Designing a minibinder against a DUF952 protein

The target is a DUF952 domain-containing protein from Gammaproteobacteria. Its binding site combines a helical surface with a neighboring strand and the loop that follows it. All binding outcomes here are predictions drawn from modeled complexes, and neither they nor the structures are measured.

Target sequence: MRILKFKSKMLLLALSGILLMACSFDREENMNKQVYKILTISEWTEAKALGEIETALDRNDGFIHLSTAQQLAGTLAFYFKDFDSLILLQINTQDFKDEIIFEKAVPAGDRSGEFPHLYGILKVEMIKNKWEIKRDAFSLPNEIILEAENNL

The starting binder has 71 residues: MRIKKIEPEPDEPNRAVAIFEDEDGNEYEVHVSIDKDEDGDQTLTEKADPKLKGLAADPGAVSAFMLLQSQ

Co-folded model of the target and the binder:
Amino acid sequence: MRILKFKSKMLLLALSGILLMACSFDREENMNKQVYKILTISEWTEAKALGEIETALDRNDGFIHLSTAQQLAGTLAFYFKDFDSLILLQINTQDFKDEIIFEKAVPAGDRSGEFPHLYGILKVEMIKNKWEIKRDAFSLPNEIILEAENNL
Amino acid sequence: MRIKKIEPEPDEPNRAVAIFEDEDGNEYEVHVSIDKDEDGDQTLTEKADPKLKGLAADPGAVSAFMLLQSQ
């Protein structure tokens, strides 16, 4: 966070212009370095047994649904509100070369922006970090969730 | 309700607090912690201030904590 403010300071010369663009590009690239998968406990149990992560929705749509860190609150609220315990998985986007494509939701819904979709196989061994999420059972109206997602 | 700010706890790298603010300016805290057991299994726990139990206040503490960790 503090690095972003330092990088916004202007540098001189044409090289400074190139460096400013590179700093902005590095910041955006760094924000999407990790992407996340949320599973129910039963989905995680099945994934461990098979060695691969693919939900029924992923099979139906033909790609692995993922979220950025900024998108997790909305994903939890819109698709997982009835679960008090979930599994959160982190993967590095660089481990998949160009197989992760950021696309608008299909079908389009109330959520704006683009979501990471993996056109490939997600093996359990590719998981960099895992958490069990235990959450309070409060929910906000979808409108407020969408506003927060877009303004983080 | 909006997220006012998200800060790591001082000297506690596995803990953070999200501050939510309603339209009247009242602030509410949601604490996020990561605990690791002896087998290395991690649990991310979101705990709301008791004052929040009567309010809708679970919009983004997990998202905010993951943003902090991704920096």

At the outset, the binder's fourth strand pairs with target E132 and K134, while its helix lies against target A69, L72, A73 and L76. Each round mutates the best design so far and is compared with it.

The first round makes Q42S. This strand glutamine hydrogen-bonds to target N129 and the backbones of K130 and E132, and rests on W131. When Q42S is modeled, the complex is destabilized. No reliable pose emerges, perhaps because serine is too short to reach the same partners.

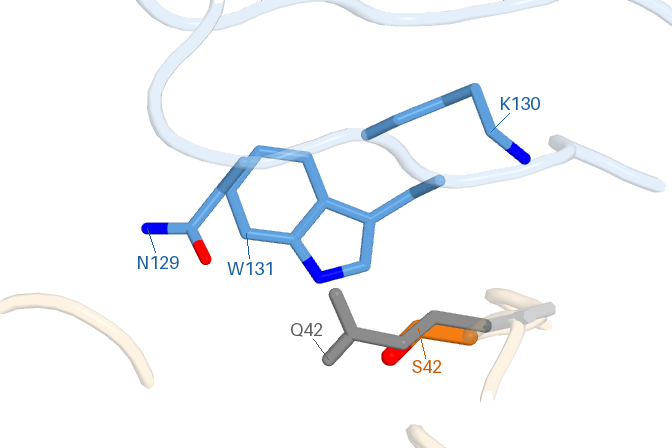
Q42S beside target N129, K130 and W131, with the old side chain gray, the new one orange and target residues blue. Each close-up shows one of several predicted models, with close polar atoms joined by dashes; the text counts only contacts that most of the models share.

M66A changes a helix methionine nestled among target Y36, A69, L72, L88 and W131. The computed result is weaker binding. The binder's placement becomes uncertain, and alanine probably leaves this hydrophobic pocket unfilled.

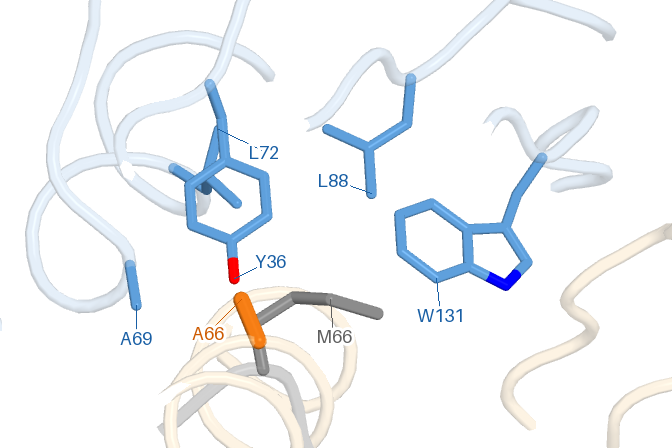
M66A with target Y36, A69, L72, L88 and W131.

Next come I3W and T45S. Loop residue I3 grazes target L152, and strand residue T45 grazes target K134. With both mutations, the complex is predicted to form about as readily. W3 brushes target A148 and S45 still brushes K134, suggesting that both are peripheral. The starting design is retained.

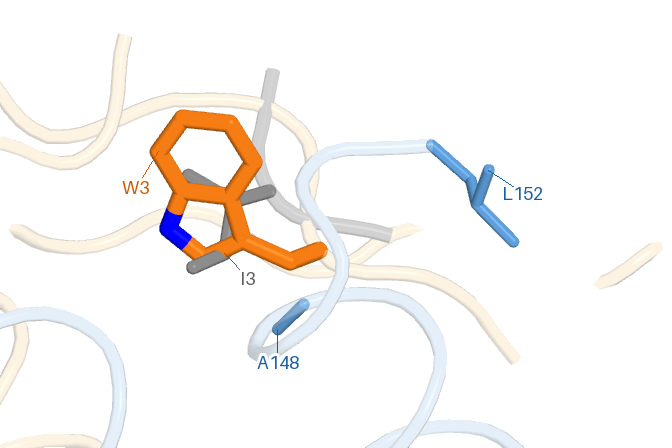
I3W with target A148 and L152.

D58Y and P59L alter the helix, where D58 forms a salt bridge with target R135 and contacts F138, and P59 just reaches target A73. Checked in silico, the pair looks like a downgrade. No dependable pose is found. Losing the salt bridge could contribute, but the two effects cannot be separated.

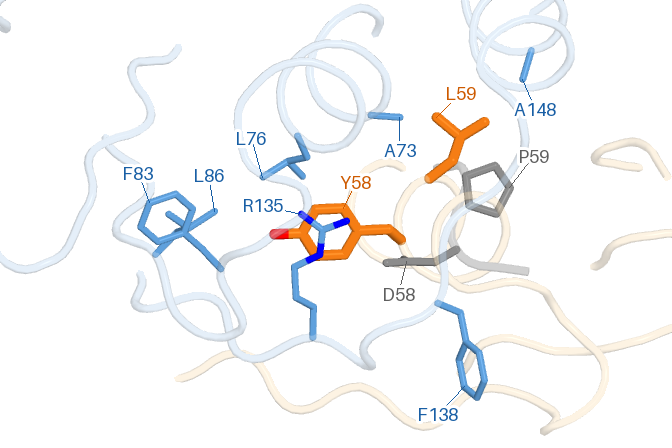
D58Y and P59L, laid onto the earlier pose, with target A73, L76, R135 and F138 among the residues drawn.

S63A removes a helix hydroxyl from a residue that hydrogen-bonds to the backbone of target A69 and Q70 and rests on A73. When it is modeled, the complex is about as stable as before. The hydroxyl may be dispensable, although the pose is uncertain. The mutation is not kept.

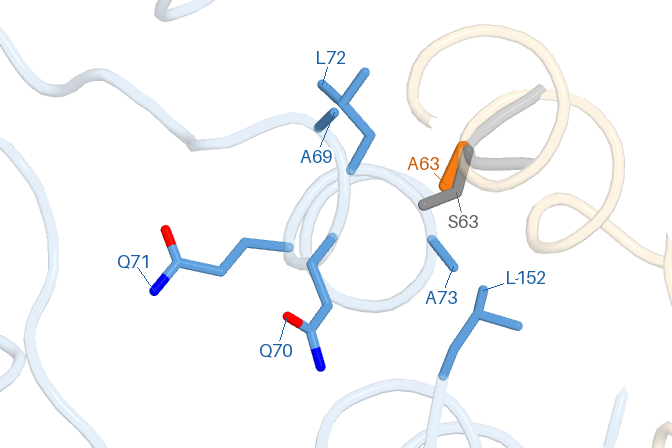
S63A with target A69, Q70, Q71, L72, A73 and L152.

The next round combines S63G, at that same serine, with L44I. Strand residue L44 lies on target W131 and pairs with the backbone of E132 and K134. Tighter binding is computed, and both mutations are carried forward. I44 keeps those contacts and adds target I133, while G63 only skims the target helix. Branched isoleucine suits strands, and glycine may allow a closer approach, but neither can be credited alone.

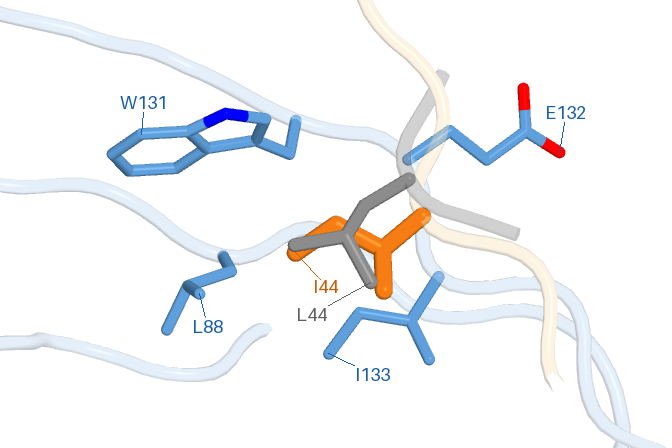
L44I with target L88, W131, E132 and I133.

A48K replaces a strand alanine that hydrogen-bonds to target D136 through its backbone and touches F138. With this mutation, the complex is expected to form less readily. The model gives no trustworthy pose. Despite the nearby acid, lysine may be too large here.

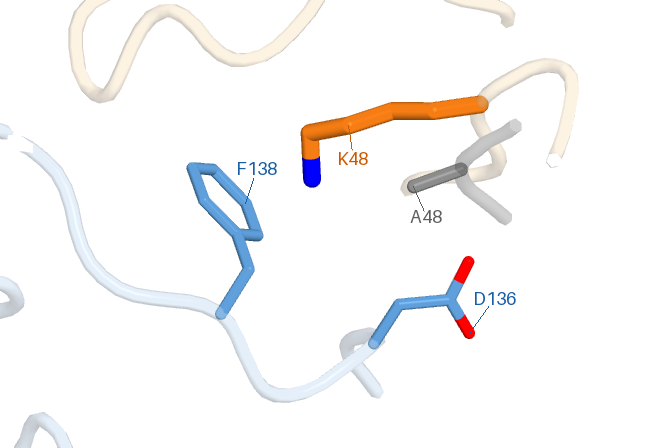
A48K with target D136 and F138.

P59E changes the helix proline, now in only glancing contact with target L76, A77 and R135. In silico, it looks like a large upgrade, and it joins the best design so far. The pose shifts: E59 rests on target A73, binder L55 settles onto A73 and A77, and binder Q42 gains a hydrogen bond to target W131, though binder M66 leaves target L88. Glutamate forms no salt bridge, so the benefit may come from reseating the helix once the rigid proline is gone.

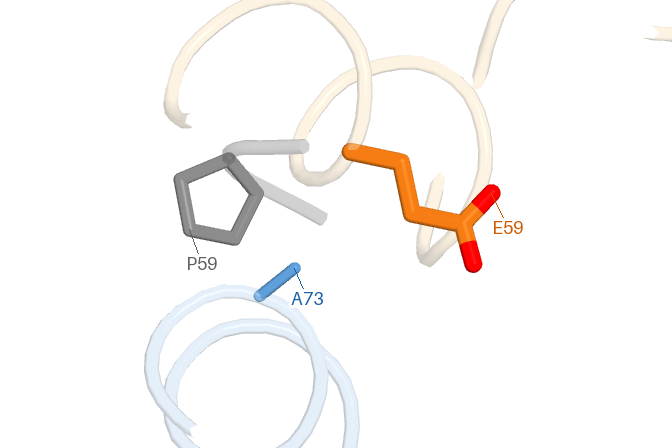
P59E beside target A73, with the old binder laid onto the new pose.

L55K and F65L both fall in the helix. L55 covers target A73 and A77, and F65 lies against target L88 and W131. When the pair is modeled, the complex is strongly destabilized. K55 retains only A77, and L65 scarcely reaches L88. A salt bridge from binder D41 to target K130 appears, but seemingly cannot offset the lost hydrophobic contact. Either mutation could be responsible.

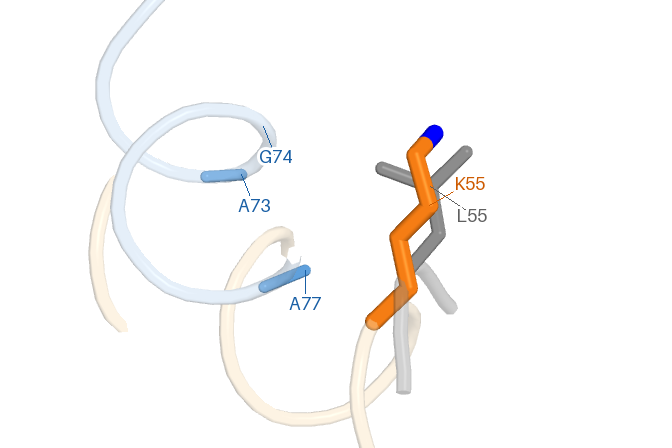
L55K with target A73, G74 and A77.

K53I changes a loop lysine that only brushes target S139. The computed binding is much weaker. No reliable pose remains, and so slight a contact does not explain the loss.

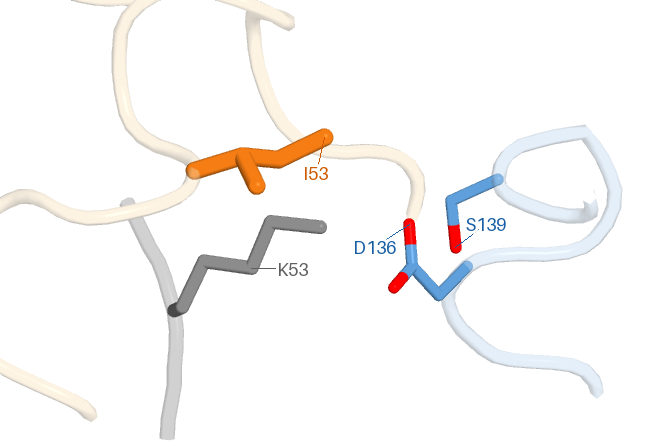
K53I, laid onto the earlier pose, with target D136 and S139.

L67Y replaces a helix leucine that by now has no consistent contact with the target. With tyrosine there, the complex is predicted to form more readily, and the mutation is kept. Y67 has no consistent contact either, so the interface offers no explanation.

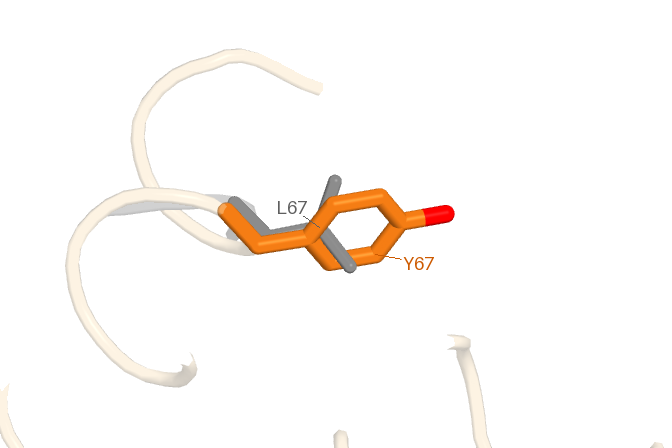
L67Y, with no target residue close enough to be drawn.

D58V revisits the helix aspartate, which now touches target A73, L76 and A77, hydrogen-bonds to the A77 backbone and forms its salt bridge with R135. Checked in silico, this looks like a severe downgrade. Valine keeps the packing but loses both polar interactions, which suggests that the carboxylate is what matters.

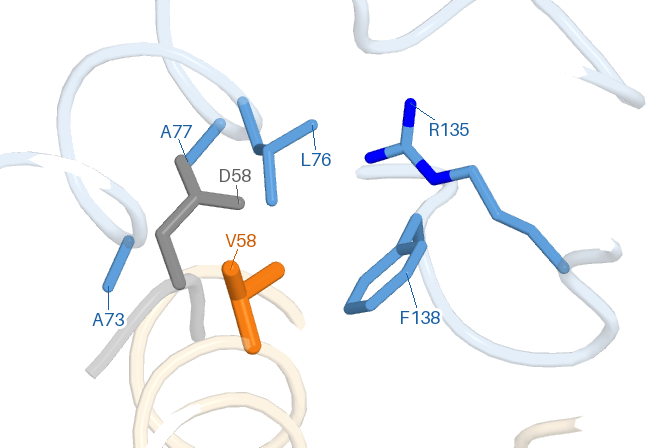
D58V with target A73, L76, A77, R135 and F138.

G54Y and E59M are made together. Loop residue G54 grazes target A77, and E59 rests on target A73. When they are modeled, the complex is greatly destabilized. M59 still meets A73 and Y54 brushes target K81, A137 and F138, but the pose shifts and binder M66 loses target Y36. Tyrosine's bulk or the lost charge could be the cause.

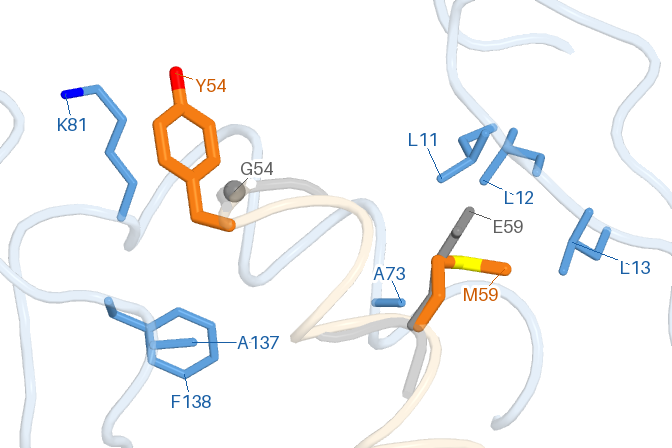
G54Y and E59M, with the old binder laid onto the new pose and target A73, K81, A137 and F138 among the residues drawn.

I44Y and K47N alter the pairing strand, where I44 contacts target W131 and I133, and K47 lies on target F138. Far weaker binding is computed. The binder has no dependable placement. Tyrosine may crowd the space that leucine and isoleucine fit, though K47N could also contribute.

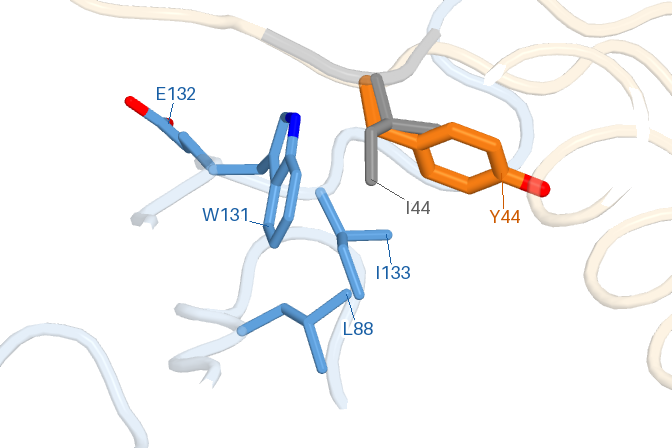
I44Y, laid onto the earlier pose, with target L88, W131, E132 and I133.

G54D changes only the loop glycine that grazes target A77. The complex is then expected to form far less readily. No convincing pose is found. Both replacements of G54 accompany large predicted losses, so the loop may need a backbone shape that glycine adopts most easily.

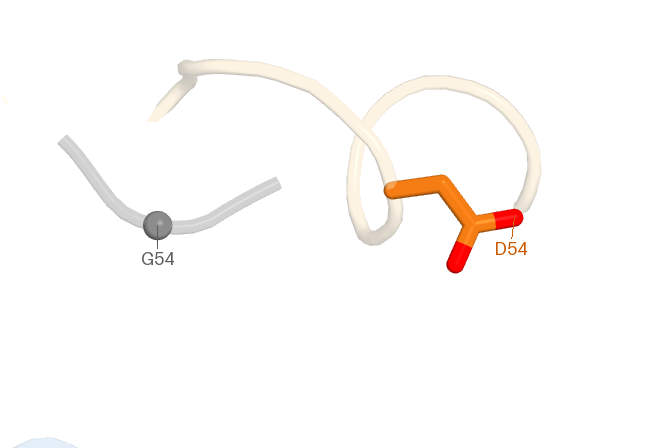
G54D, laid onto the earlier pose, with no target residue close enough to be drawn.

K47V replaces the strand lysine lying on target F138. In silico, the change looks neutral, and it is not kept. Valine touches F138 too, implying that nonpolar contact matters more here than charge.

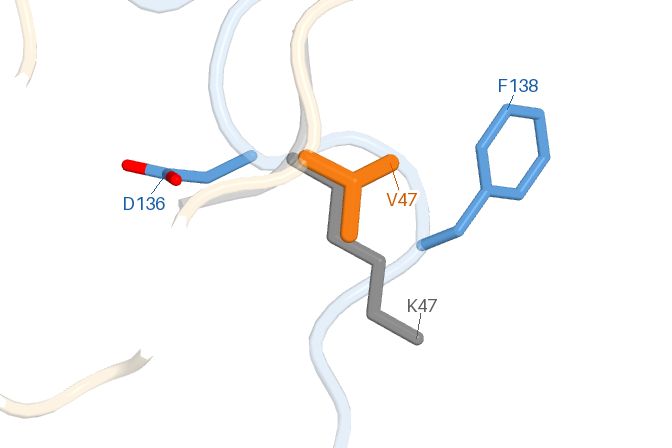
K47V with target D136 and F138.

E46K reverses the charge of a strand glutamate that contacts target I133 and R135 and pairs with the backbone of K134 and D136. When it is modeled, the complex is sharply destabilized. K46 loses I133 and the D136 pairing, and brings a positive charge close to R135. Repulsion probably loosens this end of the strand.

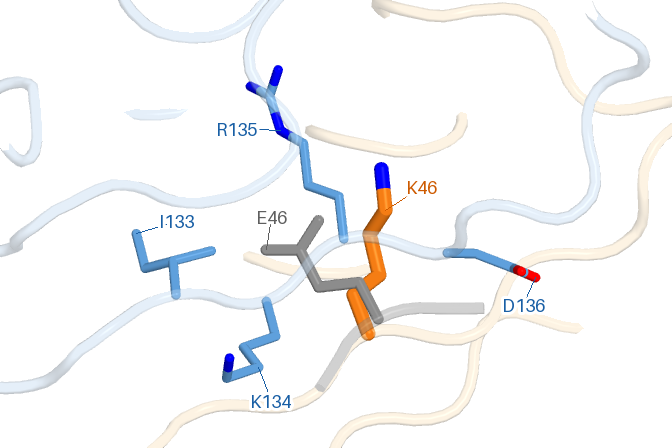
E46K with target I133, K134, R135 and D136.

D58R replaces the aspartate that bonds to target R135 and the A77 backbone. Computed binding is much weaker. Arginine still contacts target A73, L76 and A77, but loses both bonds and sets a like charge against R135. As with valine and tyrosine, the missing carboxylate is a likely cause.

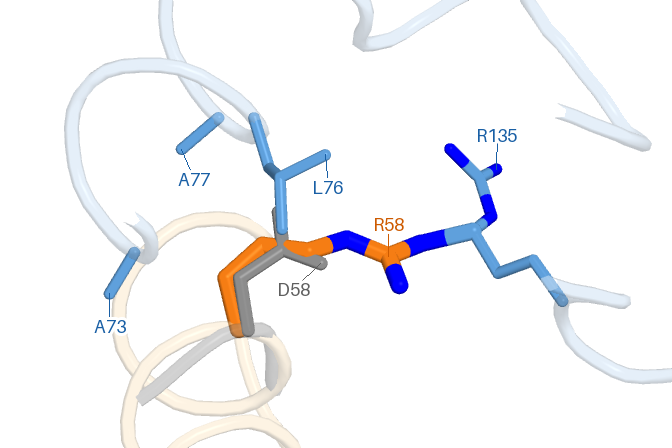
D58R with target A73, L76, A77 and R135.

The best design overall carries L44I, P59E, S63G and L67Y. Its modeled interface is confident, and it is predicted to bind far better than the start.

Final sequence: MRIKKIEPEPDEPNRAVAIFEDEDGNEYEVHVSIDKDEDGDQTITEKADPKLKGLAADEGAVGAFMYLQSQ

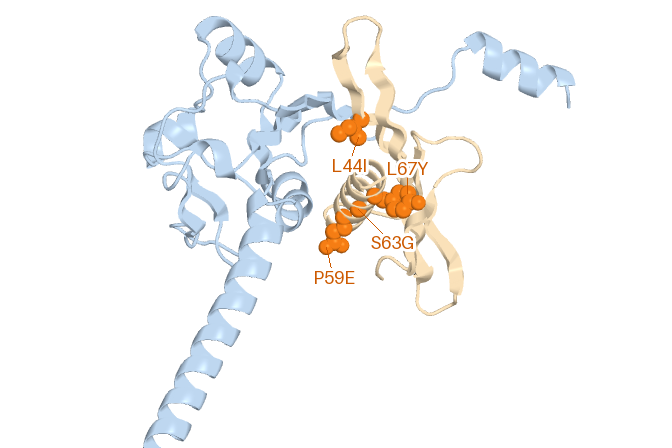
The final complex, with the target pale blue, the binder pale orange and side chains that differ from the start as orange spheres.

The predictions favor a binder strand paired with target E132, K134 and D136. Along it, they favor glutamine at binder position 42 to reach target N129 and W131, an aliphatic residue such as isoleucine at 44, and alanine over lysine at 48. Position 47 accepts lysine or valine against target F138. Near target R135, the acids E46 and D58 are preferred, and positive charge at either position is best avoided.

On the binder helix, the models favor methionine at 66 against target Y36 and A69, and glutamate over proline at 59. L55 and F65 supply hydrophobic contact worth keeping, though they are tested only together. Position 63 tolerates small residues, and tyrosine at 67 is favored for reasons the contacts do not reveal. In the loop before the helix, K53 and G54 are best left in place, although they hardly touch the target.